A methionine on one of the target's loops, with hydrophobic neighbours on one side and arginines and a lysine nearby, is the landmark of this site. The target is a bacterial DUF1905 domain-containing protein, and the binder is a 122-residue nanobody.

Target sequence: MNNKTYEFIAEIKKVPDIDGAYIEFPYDIKQEFGKGRVKVSATFNGESYNGSLVNMGLKNEDGSICYIIGIRKDIRQKINKQVGEKIKVTIKERE

Starting nanobody: QVQLQESGGGLVQAGGSLRLSCAAAGRSVSSFSMGWFRQAPGKEREFVGTMYRISGSTYYADSVKGRFIISRDNAKNTVYLQMNSLKPEDTAVYYCAADLIEPDDDDDDYYWGQGTQVTVSS

A model of the two together, with the target as the first chain:
Amino acid sequence: MNNKTYEFIAEIKKVPDIDGAYIEFPYDIKQEFGKGRVKVSATFNGESYNGSLVNMGLKNEDGSICYIIGIRKDIRQKINKQVGEKIKVTIKERE
Amino acid sequence: QVQLQESGGGLVQAGGSLRLSCAAAGRSVSSFSMGWFRQAPGKEREFVGTMYRISGSTYYADSVKGRFIISRDNAKNTVYLQMNSLKPEDTAVYYCAADLIEPDDDDDDYYWGQGTQVTVSS
Repeated sequence: MNNKTYEFIAEIKKVPDIDGAYIEFPYDIKQEFGKGRVKVSATFNGESYNGSLVNMGLKNEDGSICYIIGIRKDIRQKINKQVGEKIKVTIKERE
Repeated sequence: QVQLQESGGGLVQAGGSLRLSCAAAGRSVSSFSMGWFRQAPGKEREFVGTMYRISGSTYYADSVKGRFIISRDNAKNTVYLQMNSLKPEDTAVYYCAADLIEPDDDDDDYYWGQGTQVTVSS
């Protein structure tokens, strides 16, 4: 298990067709964790959230897989942020 | 939780077409990347294809590429597998699977349907 904590700024992106949102993970998770789906403990502007880094069909400009993590509406409301705004994200692998 | 129910299987002649349905209950299909797997007698379950939730793009196993098409109807909360140019080798039980876009406390990678039998006669 990787014990690194990743910290970065990301824009909240809209999930098409539903009231949902996600954050892009700016690192290669196969290189960082050795797998293509990773359970993580996240914070969004300090608000805790347990989720996963997953492939949902997005590509980076170089053609590599762009992995994402969802950000629930109740969390967006707690941190007073909406789609299009930037937030501070921390990510750490969890069991 | 999401419950998946496949339907539309049956007996079809080689070269024919069949459309499978996967109806979901409990949560919207638009919350998942939706996929299909199949298992022939005496073989391991194999990947058929998926439709990724956010991009909407599809990805297929080489054995079905160009013949099978995944589609979705959000109003009916249903995903389809259109199977064209069927071959006897396509004979299997077909399973619908849902992959989570948002985590719940369940650590399973997929939610599975119960399967529907497709038999392709020569």

Nothing here is measured in a lab: every structure and every effect on binding is a computed prediction. Numbering runs sequentially along each chain, not by an antibody scheme.

That methionine is target M56. At the start, binder Y52, I54 and S55 in CDR2 gather around its loop, and binder R53 hydrogen-bonds to the backbone of target P16. In CDR3, I101 rests on target V15 and M56, while D99 and D109 form salt bridges with target R37.

## Mutant 1

S31->T + I54->M + D109->E likely gives a poorer binder than the starting design. Binder I54 normally sits against target Y22, M56, L58 and I68, D109 pairs with target R37, and S31 only grazes target I18. The mutant has no reliable pose, so even conservative-looking substitutions can be costly together.

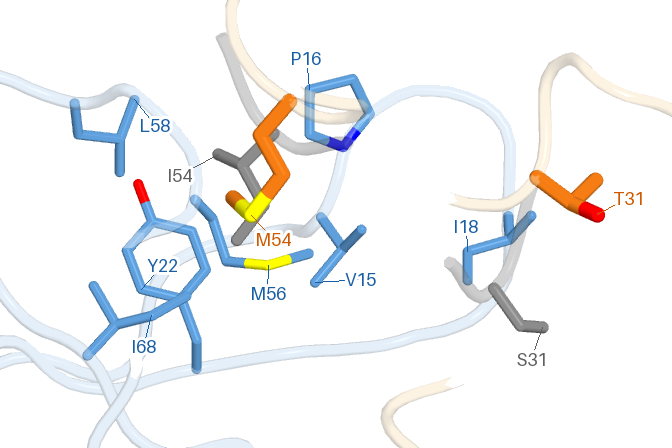
I54->M and S31->T near target I18, Y22, M56 and L58, with old side chains in gray, new ones in orange and target residues in blue. Dashes in these pictures mark polar contacts in a single prediction; the description keeps to bonds found in a majority of the models.

## Mutant 2

R53->K + L100->Y + P103->L is predicted to benefit binding. Binder K53 keeps the hydrogen bond to target P16 and adds contact with V15, while positions 100 and 103 stay peripheral. Binder I54 gains target P16, and I101 gains Y22 and I68, so fuller hydrophobic packing may be the reason. All three substitutions carry forward.

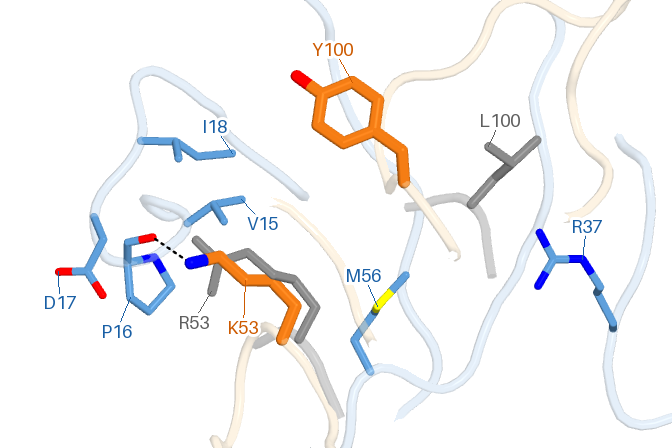
R53->K and L100->Y near target V15, P16, I18 and M56.

## Mutant 3

With S33->L + S55->W + D99->I, predicted binding is much weaker than for the best design so far, and no dependable pose remains. Binder S33 only brushes target M56, but S55 hydrogen-bonds to the M56 and G57 backbone, where tryptophan may be too bulky. Isoleucine also cannot replace binder D99's salt bridge to target R37.

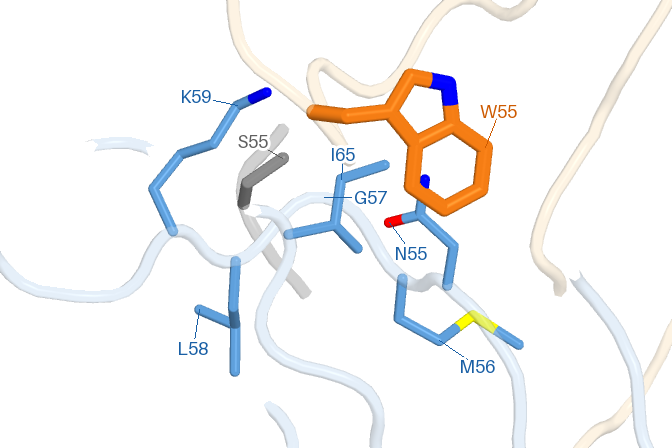
S55->W laid onto the earlier pose, beside target N55, M56, G57 and L58.

## Mutant 4

For I54->L + L103->P + D104->S, binding probably improves. Binder L54 keeps its backbone bond to target M56 and trades P16 and I68 for V15. The restored P103 makes a backbone hydrogen bond to target Y49, and I101 gains one to G70, while S104 hardly reaches R72. Better backbone pairing plausibly helps, and this becomes the best design so far.

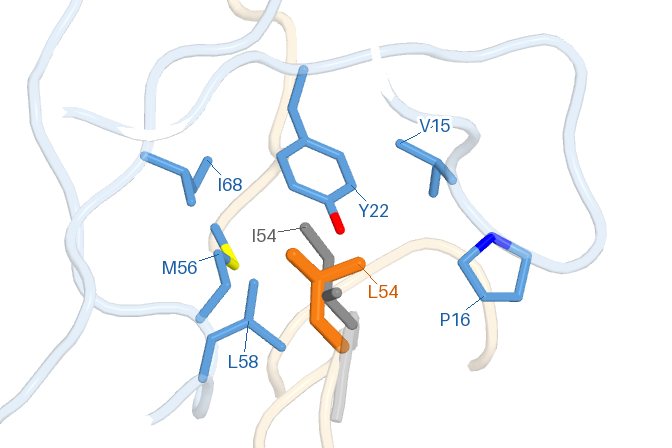
I54->L among target V15, Y22, M56 and L58.

## Mutant 5

Once Y100->K + D105->Y + D108->E is introduced, the modelled interaction weakens sharply, with no trustworthy pose. Previously binder Y100 lies against target I18, D108 pairs with K39, and D105 skims N50 and R72. Adding a positive charge and removing a negative one may suit this basic surface poorly.

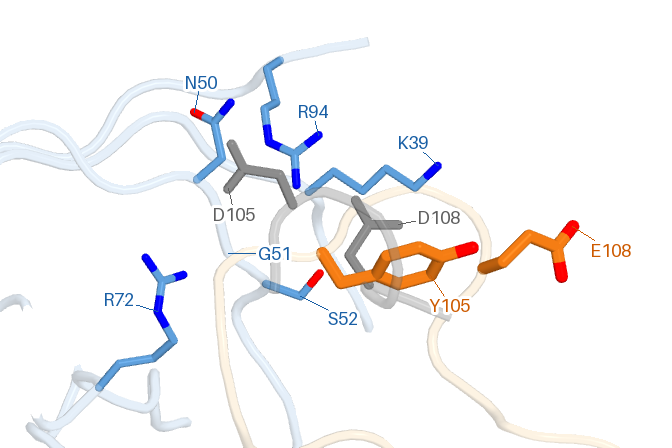
D108->E and D105->Y laid onto the earlier pose, near target K39, N50, R72 and R94.

## Mutant 6

S33->I + L54->M + Y100->F is predicted to be very unfavorable. The model cannot place the binder confidently, so L54's fit against target V15, Y22, M56 and L58 is no longer supported, nor is Y100's contact with I18. Methionine at 54 and a larger residue at 33 have both accompanied losses before, but neither is isolated.

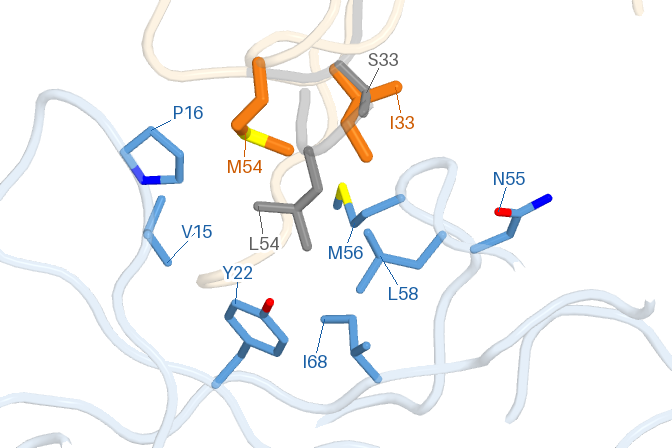
L54->M and S33->I laid onto the earlier pose, near target V15, Y22, M56 and L58.

## Mutant 7

S33->N + Y52->G + L54->F likely makes a far poorer binder, again without a settled pose. Glycine removes the binder ring that covers target N55, M56 and G57 and hydrogen-bonds to N55. Phenylalanine may also crowd the space L54 fills, and position 33 grows beside target M56.

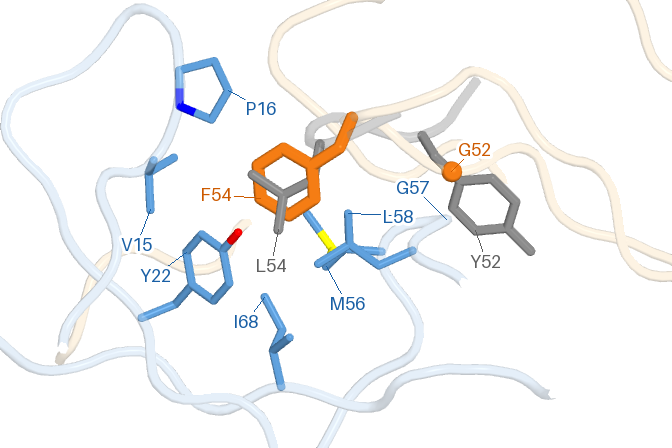
L54->F and Y52->G near target Y22, M56, G57 and L58.

## Mutant 8

M34->S + K53->A + S104->D is predicted to be highly beneficial. Binder A53 gives up the hydrogen bond to target P16, and position 34 has no steady contact either way. The restored D104 forms a salt bridge with target R72, and D105 and D106 engage Y49 and N50, although D108 lets go of K39. A better-seated CDR3 is a plausible explanation, and all three are kept.

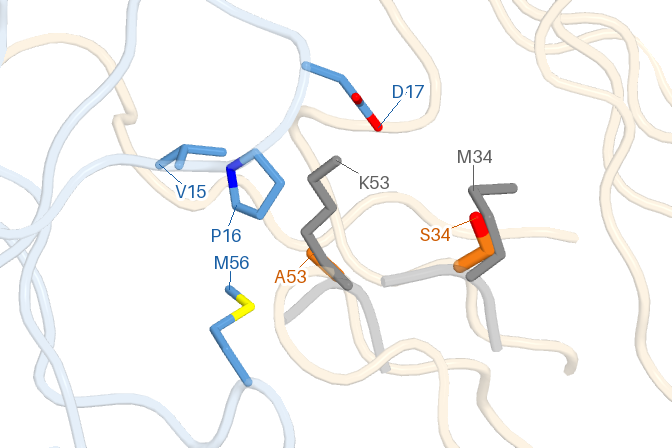
K53->A and M34->S, with target V15, P16, D17 and M56.

## Mutant 9

With S55->T + E102->I, predicted binding drops steeply. Binder T55 still touches target G57 but loses serine's backbone hydrogen bonds. I102 still lies on target G20, G70 and R72, yet lacks glutamate's salt bridge to R76 and hydrogen bond to R72. Binder D104's salt bridge goes too, suggesting that packing cannot replace these polar links.

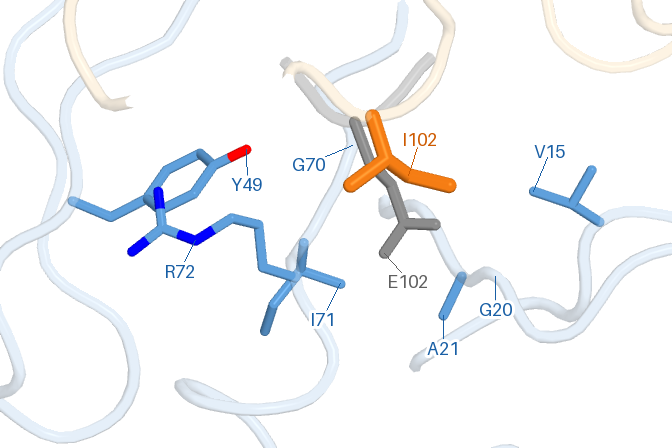
E102->I beside target G20, G70 and R72.

## Mutant 10

For S30->V + Y100->L, binding probably improves. Binder S30 only skims the target's V15 to I18 stretch, whereas V30 settles against I18, a natural partner for a small hydrophobic side chain. Position 100 barely reaches target M56 with either residue, so valine is the likelier contributor. This is now the best design so far.

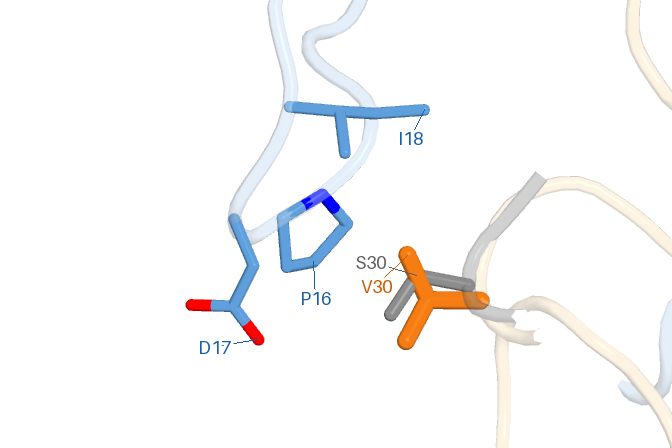
S30->V beside target P16, D17 and I18.

## Mutant 11

Once L100->I + E102->Y + D108->L is introduced, the predicted interaction weakens greatly. By now binder D108 hydrogen-bonds to target R37 and S52 and pairs with R94; leucine merely grazes R37. Binder Y102 loses the salt bridge to target R76, while position 100 stays marginal. Removing two acids probably loosens CDR3, which also loses its bonds to target G70, Y49 and R72.

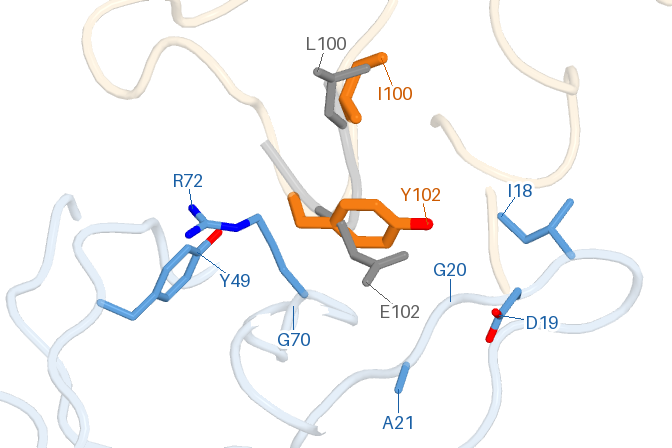
E102->Y and L100->I near target I18, G20, G70 and R72.

## Mutant 12

S33->V + A53->Y is strongly unfavorable in the prediction. Binder Y53 gains target V15 and a hydrogen bond to P16, and N74 reaches D17. However, binder V33 has no steady contact, L54 leaves target V15, and D105 and D106 lose contacts with Y49 and N50. The new contacts may come at the price of shifting the binder.

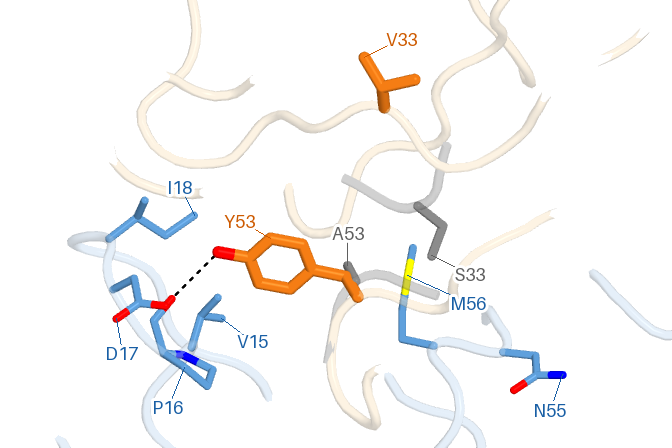
A53->Y and S33->V near target V15, P16, D17 and M56.

## Mutant 13

Y52->I + I101->T likely gives a much poorer binder, with no convincing pose. Both binder positions flank target M56: Y52 covers its loop, and I101 touches V15 and M56 while bonding to the G70 backbone. Losing the ring and making 101 smaller and polar probably strips away hydrophobic cover.

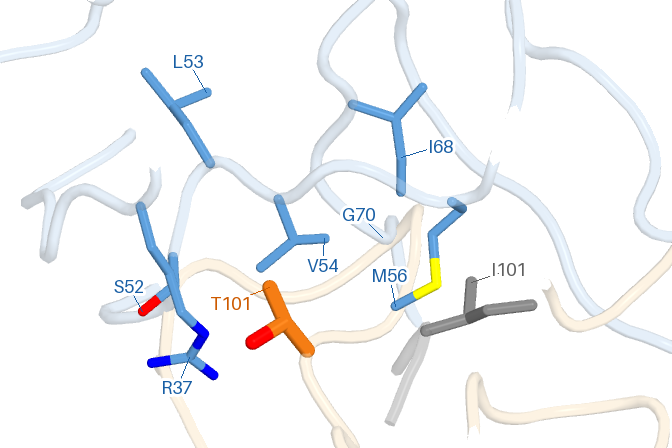
I101->T laid onto the earlier pose, near target V54, M56, I68 and G70.

## Mutant 14

A53->M + D104->E + Y110->W is predicted to do substantial harm. Binder M53 adds packing on target V15 and M56, but E104 loses the R72 salt bridge and W110 loses tyrosine's contact with R37. Binder V30 also leaves target I18. Glutamate keeps the charge, so reach or geometry may matter at 104.

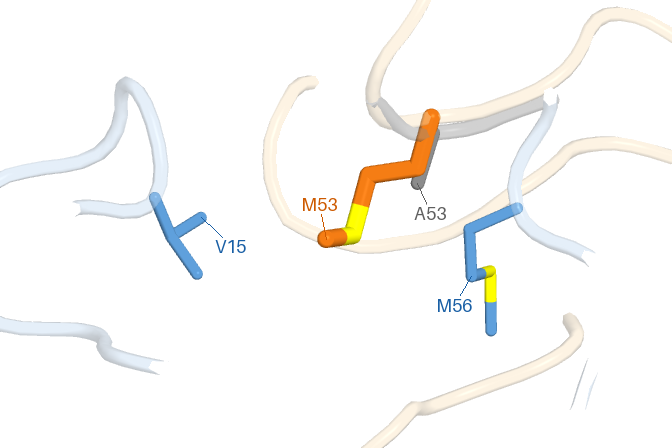
A53->M beside target V15 and M56.

## Mutant 15

With L100->Q + I101->R + P103->L, expected binding falls a long way and the pose becomes uncertain. Binder L100 makes little contact, and leucine at 103 appears in an earlier improvement, though P103 now bonds to target Y49. The main suspect is R101, which brings a positive charge to a spot facing hydrophobic target V15 and M56.

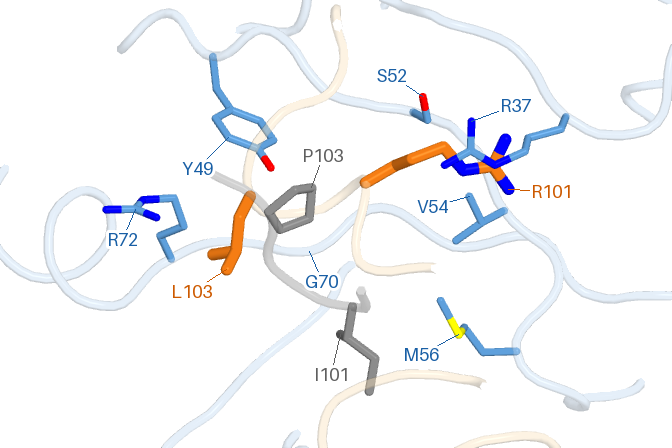
I101->R and P103->L laid onto the earlier pose, near target Y49, V54, M56 and G70.

## Mutant 16

For Y52->A + P103->I + D108->Q, binding probably deteriorates badly. Binder A52 retains only target M56, and neutral Q108 loses aspartate's whole network, including the R94 salt bridge. Binder I103 keeps the bond to target Y49 and adds R72 and G51, apparently too little to compensate, especially as D104's salt bridge disappears.

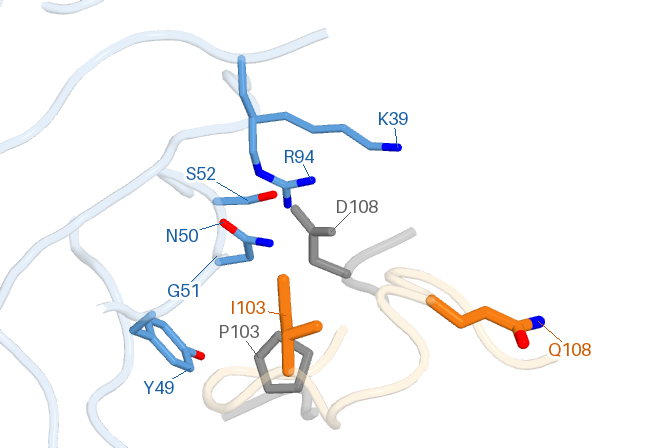
P103->I and D108->Q near target Y49, G51, S52 and R94.

## Mutant 17

Once D99->A + D109->E is introduced, the computed interaction weakens markedly. Binder A99 cannot pair with target R37, and E109 rests on R37 instead of forming aspartate's salt bridge with K39. Binder D105 also slips off target Y49 and N50. The two lost charge pairs are the likely cause.

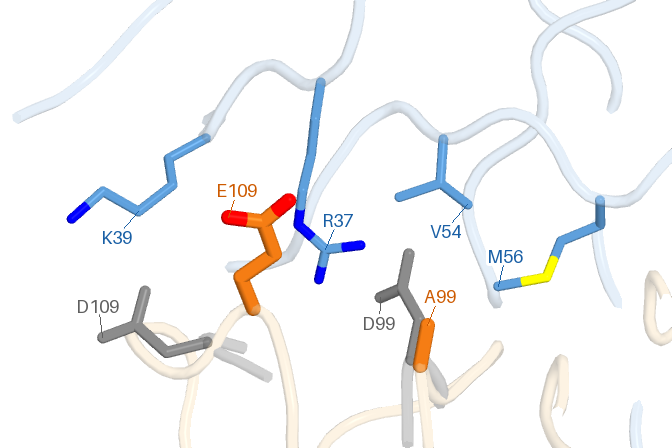
D99->A and D109->E near target R37, K39 and M56.

## Mutant 18

I101->V + D108->V is predicted to be unfavorable. Binder V101 still touches target V15 and M56 but loses the G70 backbone bond, and V108 makes no steady contact. Binder D107 takes over the salt bridge to target R94, which may cushion the loss, though links to R72 and N50 go.

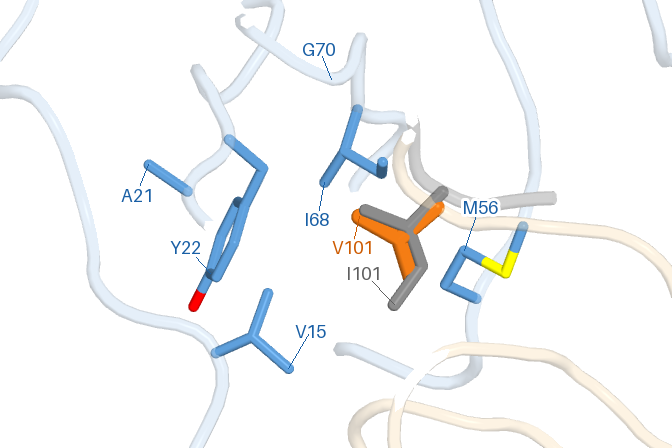
I101->V among target V15, M56, I68 and G70.

## Mutant 19

D99->V + I101->V + D105->E likely yields a far poorer binder. Binder V99 keeps target M56 but forfeits the R37 salt bridge. V101 holds the G70 bond this time and loses V15, while E105 preserves its contacts with target Y49 and N50. The missing charge at 99 is a reasonable suspect, though it is never tested alone.

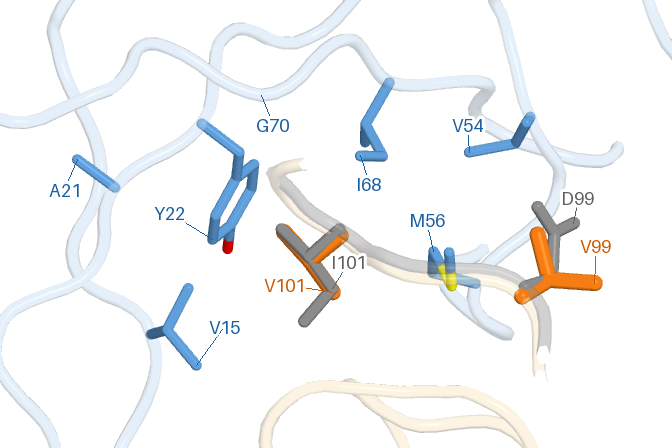
I101->V and D99->V near target V15, V54, M56 and G70.

## What the target wants

The best design overall is mutant 10, with a confidently modelled interface and predicted binding far better than the start.

Final nanobody: QVQLQESGGGLVQAGGSLRLSCAAAGRSVVSFSSGWFRQAPGKEREFVGTMYALSGSTYYADSVKGRFIISRDNAKNTVYLQMNSLKPEDTAVYYCAADLIEPDDDDDDYYWGQGTQVTVSS

Its net changes are S30->V + M34->S + R53->A + I54->L. CDR3 ends with its original sequence, so its new contacts presumably reflect how the binder sits.

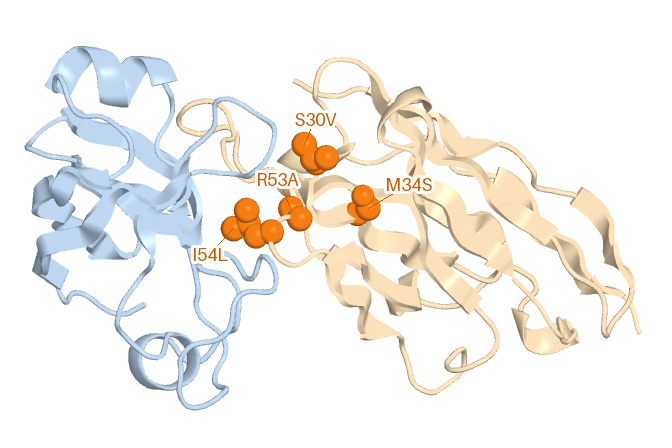
The final complex, with the target in pale blue, the binder in pale orange and side chains that differ from the start as orange spheres.

Substitutions always come in groups here, so single-position preferences are inferences. The predictions favor hydrophobic cover around target M56 and V15, supplied by binder Y52, L54 and I101, with S55 bonding to the loop backbone and V30 meeting target I18. Alanine suffices at binder 53, and serine looks safest at 33, where every replacement accompanies a large loss.

They also favor an acidic CDR3 matched to the target's basic residues: binder D99 with R37, E102 with R76, D104 with R72, D106 and D108 with R94, and D109 with K39. Binder P103, D105 and D106 add hydrogen bonds along target Y49 and N50, and Y110 rests on R37.

The changes to avoid, by these predictions, are neutralizing the paired acids, lengthening the aspartates to glutamate, removing the ring at 52, enlarging 55, putting methionine or phenylalanine at 54, and making 101 smaller or polar. An extra local contact seems a poor trade when it unseats CDR3.